The catalytic domain of a resolvase/invertase-type recombinase from Bacillota poses a mixed chemical problem. At the site considered here, arginines, a lysine and aspartates lie between small polar loop residues and a run of hydrophobic side chains. An antibody Fv must cover the nonpolar surface while compensating any charges it shields from water.

Target sequence: MEKYGYIRVSTKDQNPERQSAAFEKYGIRSENVYLDKASGKNFERPAYQKMLKMVKKGDVITIKSIDRLGRNYGEILDQWRFITKDLSAGIEVLDIIILFI

Starting Fv: VH: EVKLVESGGGLVQPGGSLTLSCATSGFTFSDYNMYWVRQTPEKRLEWVAYIADDGSFEYYSDAVKGRFTISRDNAKNTLFLQMSRLKSEDTAVYYCARLLTKDKDYWGQGTSVTVSS VL: DVVMTQTPLSLPVSLGDQASISCRSSQSLLNSRGINSLHWYLQKPGQSPKLLIYKASNRASGVPDRFSGSGSGTDFTLKISRVEAEDLGVYFCSQNPLGIPFTFGGGTKLEIK

Predicted complex (target, then binder):
């Protein structure tokens, strides 16, 4: 079982340290952390796509909030299904897991 | 001490507009997702809108989609709800809330919005 | 959409009685980690809602141990072992398994008969 972290920040917020610090405390190795910087019009997620290619059955992807999975709620649900059903991997949302554990 | 203080409520005619503000203090505002939740005169609680911590994502209930805009100013620690094309069904007390935190939620005192002819 | 159904709508009690409030969801709230994203709130007269129970069975900070939550999946119960005057108000269940949206039950008014 490998644990991955995915970070997406806006170009306005160019300091992803808060999410990196949370992942580090959660025990995710730095080489397993993938980061995308989003602009207002750029919805490409090259690091996300690279991460998905590495993910195997039983691995876990960790994100801060569910909104990191997509641009709108429909895309979020599609990515959730793809990761959990097609890849047979887990998703952990730090805001829910840390705050509620 | 975490504080959430809503303002900007009032009486408005149908079709009108109103902007609510929520002044926050006592926490690092830019670290937290924020919510608007309203309570109808019948006392039902309804989620209205969500905004991500960095403002990069917004989501709305079907009842308000296309009419309301949630926004935030992280430099001023302030959350906003811009309401337009108001209907009588929008009459409610509007709460600013920080949800999905440890074993605590934080809710403001609420600001009253009445949409009436 | 997830529908949250609370019963009863009104619950008259005497002080010192045990009270039990039911919340049923139209879909399972249990995730793959065994966490139920079901929460209970109390709204006292003139106040905003306050978190009482989170993740079905965990008491929020400062909540007396006479409050307990139980259940899993679709059926959840809030119990108050000895009702006190400060417990009066409206109880709401809520759910948020993905963080959004939040859905609330219709409420149960706990009142002295």
């Amino acid at each position: 079982m490998e644990k991955y972290g995915y970070i997406r920040v806006s170009t306005k917020d160019q300091n992803p340290e808060r999410q990196s610090a949370a992942f580090e405390k959660y025990g995710i190795r730095s080489e397993n952390v993938y980061l995308d910087k989003a602009s207002g019009k750029n919805f490409e997620r090259p690091a996300y796509q690279k991460m998905l290619k590495m993910v195997k059955k039983g691995d876990v992807i960790t994100i801060k909030s569910i909104d990191r999975l997509g641009r709108n709620y429909g895309e979020i649900l599609d990515q959730w299904r793809f990761i959990t059903k097609d890849l047979s991997a887990g998703i952990e949302v730090l805001d829910i897991i840390i705050l509620f554990i | 001490e975490v504080k959430l203080v809503e303002s900007g409520g009032g009486l408005v005619q149908p079709g009108g507009s109103l902007t609510l503000s929520c002044a926050t203090s006592g926490f690092t505002f830019s670290d937290y997702n924020m919510y608007w939740v309203r309570q109808t005169p019948e006392k039902r609680l309804e989620w209205v809108a969500y905004i991500a911590d960095d403002g990069s994502f917004e989501y709305y209930s079907d009842a308000v989609k296309g009419r309301f805009t949630i926004s935030r100013d992280n430099a001023k620690n302030t959350l906003f709800l811009q309401m337009s094309r108001l209907k009588s069904e929008d009459t409610a007390v509007y709460y600013c809330a920080r949800l999905l935190t440890k074993d605590k939620d934080y809710w403001g005192q609420g600001t009253s919005v009445t949409v009436s002819s | 959409d997830v529908v949250m159904t609370q019963t009863p709508l009104s619950l008259p009690v005497s002080l010192g009685d045990q009270a039990s409030i039911s919340c049923r969801s139209s879909q399972s709230l249990l995730n793959s980690r065994g966490i139920n994203s079901l929460h209970w709130y109390l709204q006292k007269p003139g106040q905003s809602p306050k978190l009482l129970i989170y993740k079905a069975s965990n008491r929020a900070s400062g909540v007396p141990d006479r409050f307990s939550g139980s259940g899993s999946g679709t059926d959840f119960t809030l119990k108050i072992s000895r009702v006190e005057a400060e417990d009066l108000g409206v109880y709401f269940c809520s759910q948020n398994p993905l963080g959004i949206p939040f859905t609330f039950g219709g409420g149960t008014k706990l009142e002295i008969k």

All structures and changes in binding described here are computed, and none is measured. Residues are numbered sequentially along each chain, not by an antibody scheme. Each variant is made from the template, the best design so far.

## Heavy-chain K102G

Heavy-chain Lys102, in CDR-H3, only grazes target Leu99 and Phe100. With glycine, predicted binding is essentially unchanged, and the template is kept. Gly102 has no persistent contact, which suggests that the lysine side chain contributes little in this setting.

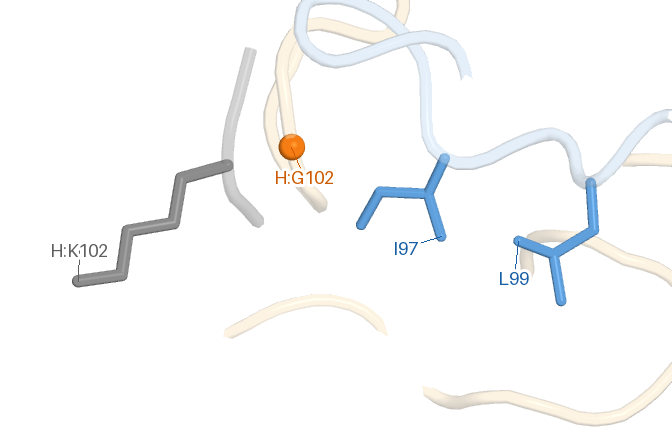
Heavy-chain K102G, with the old side chain in gray, the new residue in orange, and target Ile97 and Leu99 in blue. The close-ups each come from a single predicted structure, whose polar contacts are dashed; some don't hold up in repeat predictions, and the text doesn't count them.

## Heavy-chain S56Y

In CDR-H2, heavy-chain Ser56 just reaches target Arg8. Tyrosine is predicted to strengthen binding, and this variant becomes the template. The ring rests against target Ser10, Ala38 and Ser39, and heavy-chain Asp54 gains a salt bridge to target Arg8, although light-chain Arg33 stops packing against target Glu92. The larger side chain probably helps by covering loop surface beyond the reach of serine.

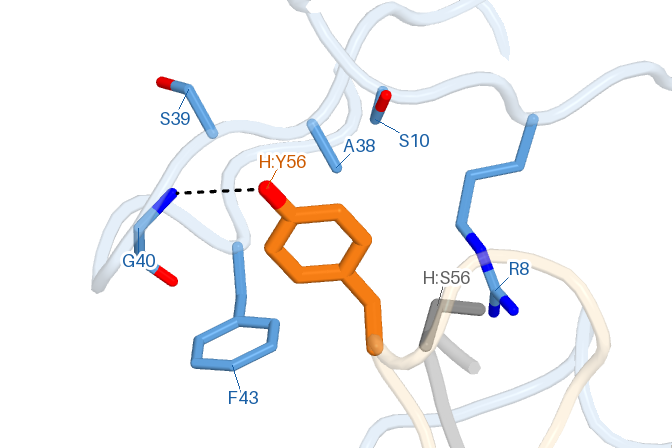
Heavy-chain S56Y with target Arg8, Ser10, Ala38, Ser39, Gly40 and Phe43.

## Light-chain A60F

Light-chain Ala60, in CDR-L2, makes no stable contact with the target. The phenylalanine variant scores above the template and replaces it. Phe60 makes no stable contact either, but heavy-chain Thr101 now packs against target Asp95, and heavy-chain Lys102 forms a backbone-to-backbone hydrogen bond with that aspartate. The effect may be indirect, as no contact at position 60 explains it.

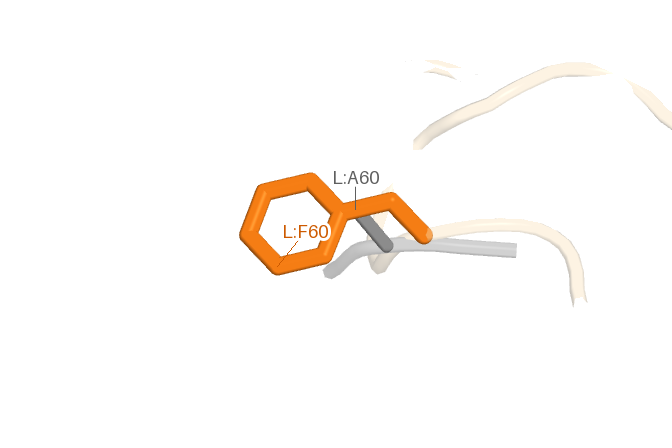
Light-chain A60F, with no target residue near enough to draw.

## Heavy-chain Y50S

Heavy-chain Tyr50 lies against target Asp67 and hydrogen-bonds to it. Serine is predicted to impair binding severely and is not adopted. The variant cannot be placed reliably on the target. Serine keeps a hydroxyl, but presumably cannot carry it out to the carboxylate or replace the packing of the ring.

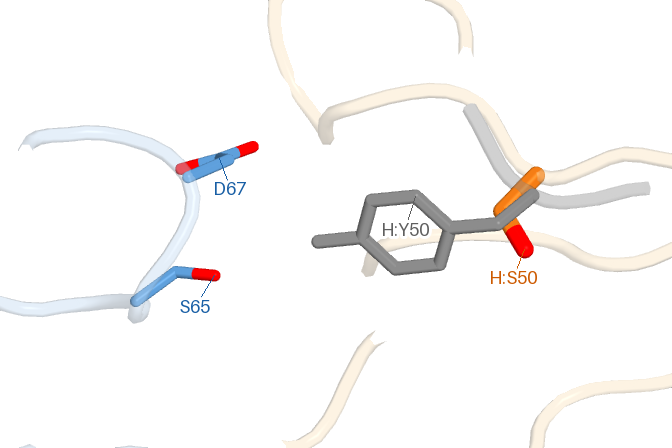
Heavy-chain Y50S with target Ser65 and Asp67.

## Light-chain I35W

Light-chain Ile35, in CDR-L1, brushes target Ile97. Tryptophan here is expected to reduce affinity, so isoleucine stays. The indole packs against target Ile96 and Phe100, but the backbone hydrogen bond between heavy-chain Lys102 and target Asp95 disappears. Accommodating the ring may shift this target segment at a cost that the added contact does not repay.

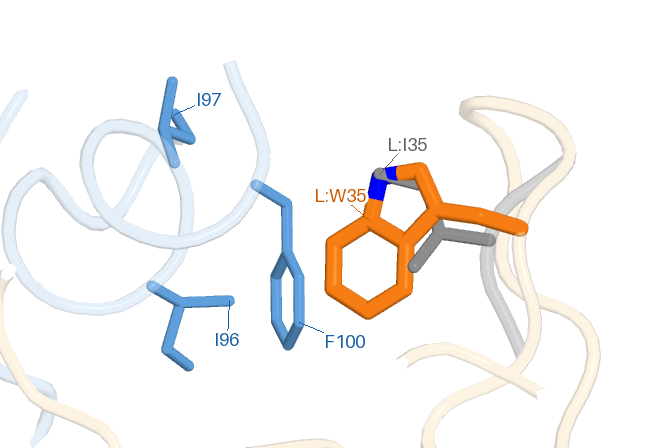
Light-chain I35W with target Ile96, Ile97 and Phe100.

## Heavy-chain F57Y

The ring of heavy-chain Phe57 nestles among target Asp67, Arg71, Asn72 and Ile76. Adding a hydroxyl is predicted to weaken binding, and the template stands. Tyr57 retains the contacts with Asp67 and Arg71 but loses those with Asn72 and Ile76. A polar tip seems to fit poorly in a niche partly lined by isoleucine.

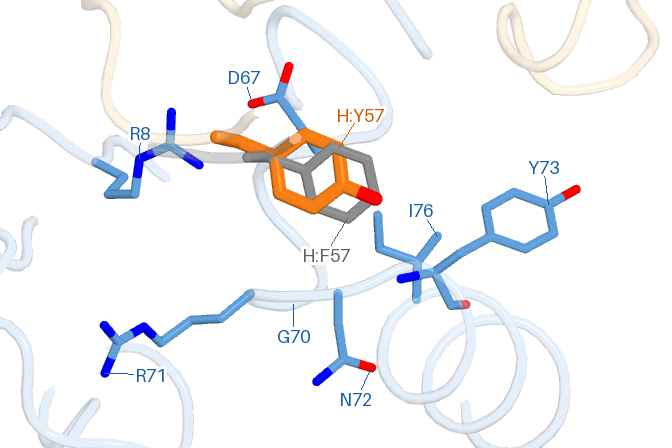
Heavy-chain F57Y among target residues including Asp67, Arg71, Asn72 and Ile76.

## Heavy-chain A52K

Heavy-chain Ala52, in CDR-H2, makes marginal contact with target Arg8 and Asp67. The lysine variant is far less likely to bind, by the model, and is set aside. No dependable complex emerges. Although lysine could in principle pair with Asp67, there is probably too little room for a long side chain.

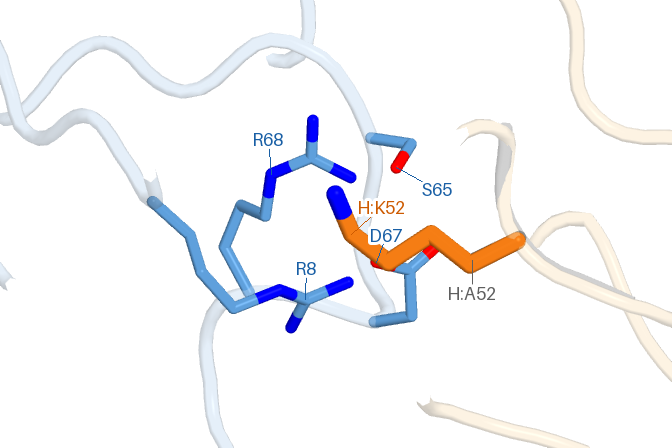
Heavy-chain A52K, laid onto the template's pose, with target Arg8, Ser65, Asp67 and Arg68.

## Heavy-chain F57R

This mutation puts arginine in place of heavy-chain Phe57, the ring that meets target Asp67, Arg71, Asn72 and Ile76. The variant scores far below the template and is dropped. Its position on the target is uncertain. As with tyrosine, added polarity is a likely cause, perhaps compounded by loss of the ring and repulsion from Arg71.

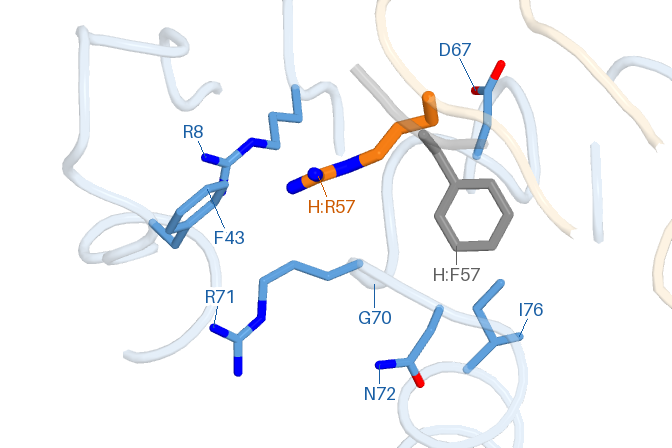
Heavy-chain F57R among target residues including Arg8, Asp67, Arg71, Asn72 and Ile76.

## Light-chain N96D

Light-chain Asn96, in CDR-L3, lightly touches target Ile96. Aspartate leaves the expected affinity about the same and is not carried forward. It makes no lasting target contact, so the new charge probably finds neither a partner nor a conflict across the interface.

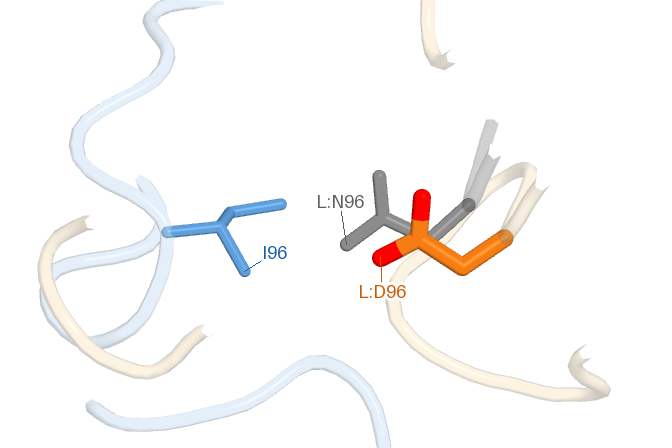
Light-chain N96D with target Ile96.

## Heavy-chain A52R

Arginine replaces heavy-chain Ala52, whose methyl group just meets target Arg8 and Asp67. The mutation is predicted to weaken binding greatly, and alanine is retained. The model finds no convincing arrangement of the complex. Crowding is again plausible, and the nearby target arginines may add repulsion.

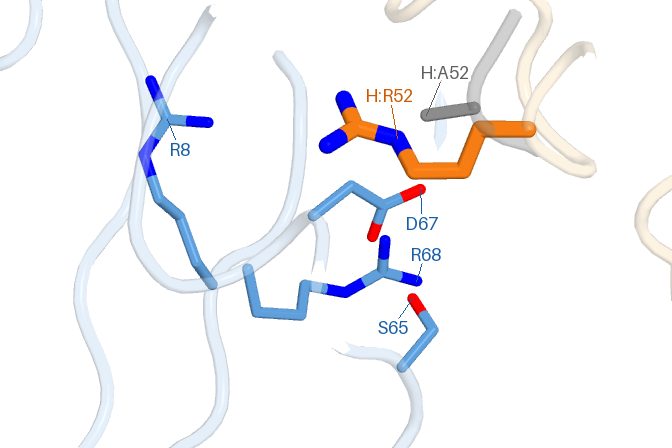
Heavy-chain A52R with target Arg8, Ser65, Asp67 and Arg68.

## Light-chain P101E

Light-chain Pro101, in CDR-L3, sits against target Tyr73. Glutamate is predicted to improve binding and enters the template. Glu101 preserves the packing and hydrogen-bonds to Tyr73, while the backbone of light-chain Ile100 gives up its own bond to that residue. Elsewhere, heavy-chain Lys102 gains a hydrogen bond to the backbone of target Leu94. Glutamate probably suits tyrosine because its methylenes can lie on the ring while its carboxylate accepts a bond from the hydroxyl.

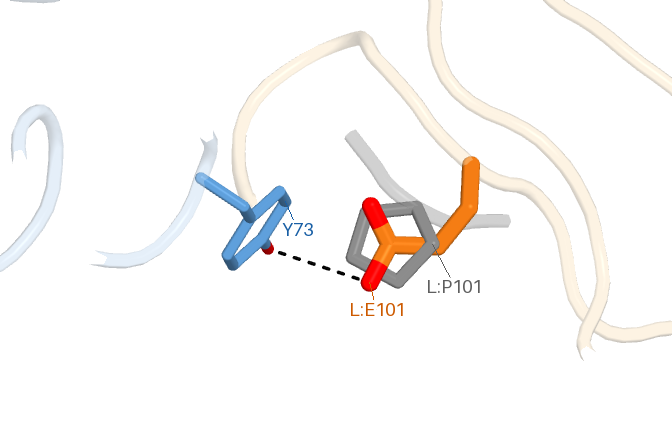
Light-chain P101E with target Tyr73.

## Heavy-chain Y59S

Heavy-chain Tyr59 also packs against target Tyr73. Shortening it to serine is expected to reduce affinity, so the tyrosine remains. Ser59 has no steady hold on the target, and the hydrogen bond from light-chain Glu101 to Tyr73 is lost, despite new contacts elsewhere. The heavy-chain ring may position Tyr73 for its light-chain partner.

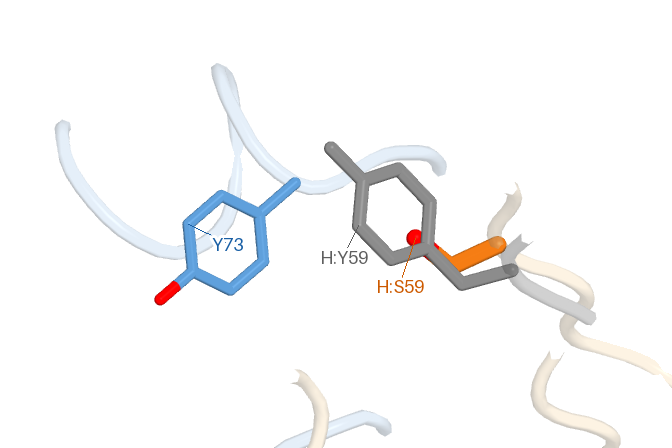
Heavy-chain Y59S with target Tyr73.

## Light-chain I100F

Light-chain Ile100 contacts target Ile66 and Tyr73. With phenylalanine, the variant scores far below the template and is discarded. Phe100 keeps both contacts and adds target Ile76. However, heavy-chain Tyr56 loses its packing with target Ser39, heavy-chain Lys102 its bond to target Leu94, and light-chain Leu98 its contact with target Phe100. Such scattered losses suggest that the bulkier ring alters how the whole Fv is seated.

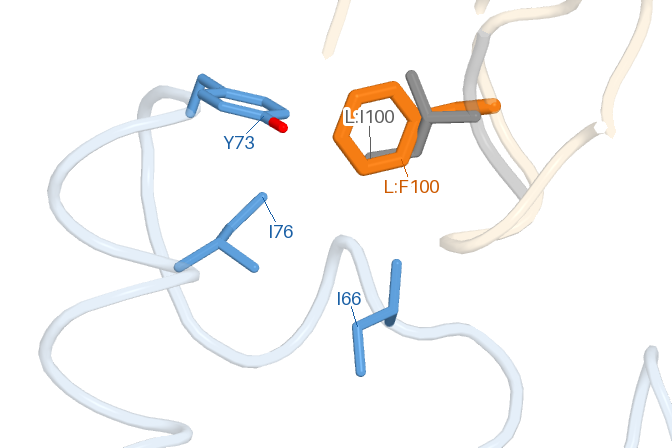
Light-chain I100F with target Ile66, Tyr73 and Ile76.

## Light-chain S37V

Light-chain Ser37, in CDR-L1, has only a glancing contact with target Ile98. Valine is predicted to impair binding and is not kept. Val37 packs against Ile98, but light-chain Ile35 ceases to, and heavy-chain Lys102 loses its bond to target Leu94. The mutation appears to trade one hydrophobic contact for another at the price of a hydrogen bond.

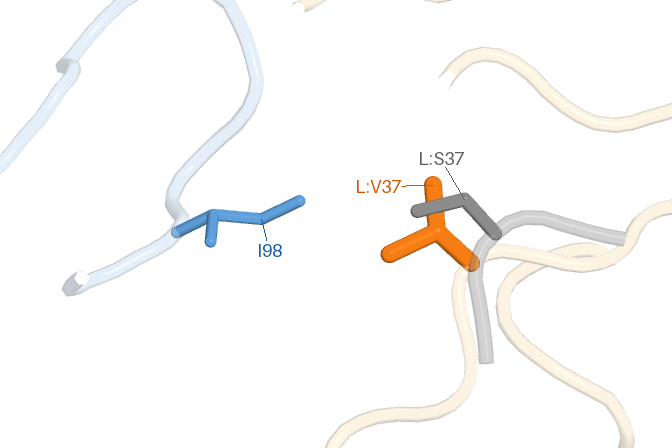
Light-chain S37V with target Ile98.

## Heavy-chain A52Q

In the current template, heavy-chain Ala52 skims target Arg8, Asp67 and Arg68. Glutamine is expected to reduce affinity sharply, and the template is unchanged. No reliable binding geometry is found. Because a neutral side chain fares as poorly as lysine and arginine, size is a likelier common cause than charge.

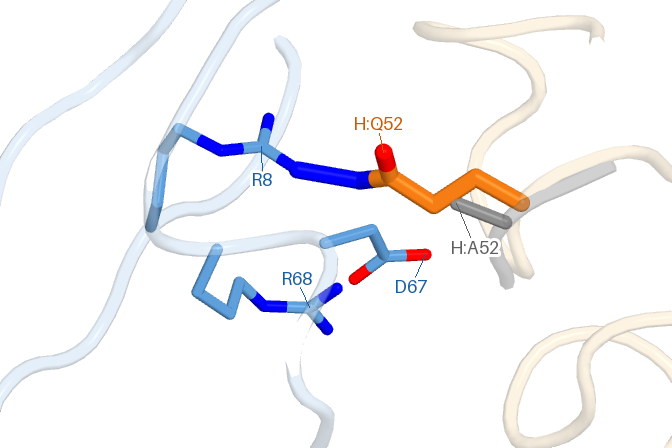
Heavy-chain A52Q with target Arg8, Asp67 and Arg68.

## The resulting design

The best design combines heavy-chain S56Y with light-chain A60F/P101E. It scores far above the starting Fv, and its interface is predicted with confidence.

Final Fv: VH: EVKLVESGGGLVQPGGSLTLSCATSGFTFSDYNMYWVRQTPEKRLEWVAYIADDGYFEYYSDAVKGRFTISRDNAKNTLFLQMSRLKSEDTAVYYCARLLTKDKDYWGQGTSVTVSS VL: DVVMTQTPLSLPVSLGDQASISCRSSQSLLNSRGINSLHWYLQKPGQSPKLLIYKASNRFSGVPDRFSGSGSGTDFTLKISRVEAEDLGVYFCSQNPLGIEFTFGGGTKLEIK

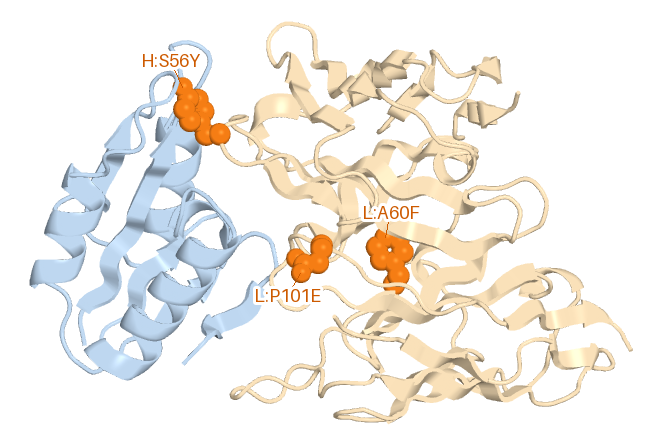
The whole final complex, with the target in pale blue, the Fv in pale orange and the side chains that differ from the start as orange spheres.

On the basic part of this site, the predictions favor carboxylates: heavy-chain Asp31 pairs with target Arg18, Asp53 with target Lys64 and Arg68, and Asp54 with target Arg8, though no variant tests these pairs directly. They also favor aromatic residues in CDR-H2, with Tyr50 bonding to target Asp67, Tyr56 covering the loop around target Ser39, nonpolar Phe57 reaching target Ile76, and Tyr59 meeting target Tyr73. In the light chain, they favor glutamate at 101 as a partner for Tyr73, isoleucine at 100 against target Ile66 and, for unclear reasons, phenylalanine at 60.

The predictions disfavor long side chains at heavy-chain 52, polar groups at 57, and truncation of the rings at 50 and 59. They also disfavor extra hydrophobic bulk at light-chain 35, 37 and 100, where each local gain in packing comes with the loss of a hydrogen bond between CDR-H3 and the target backbone.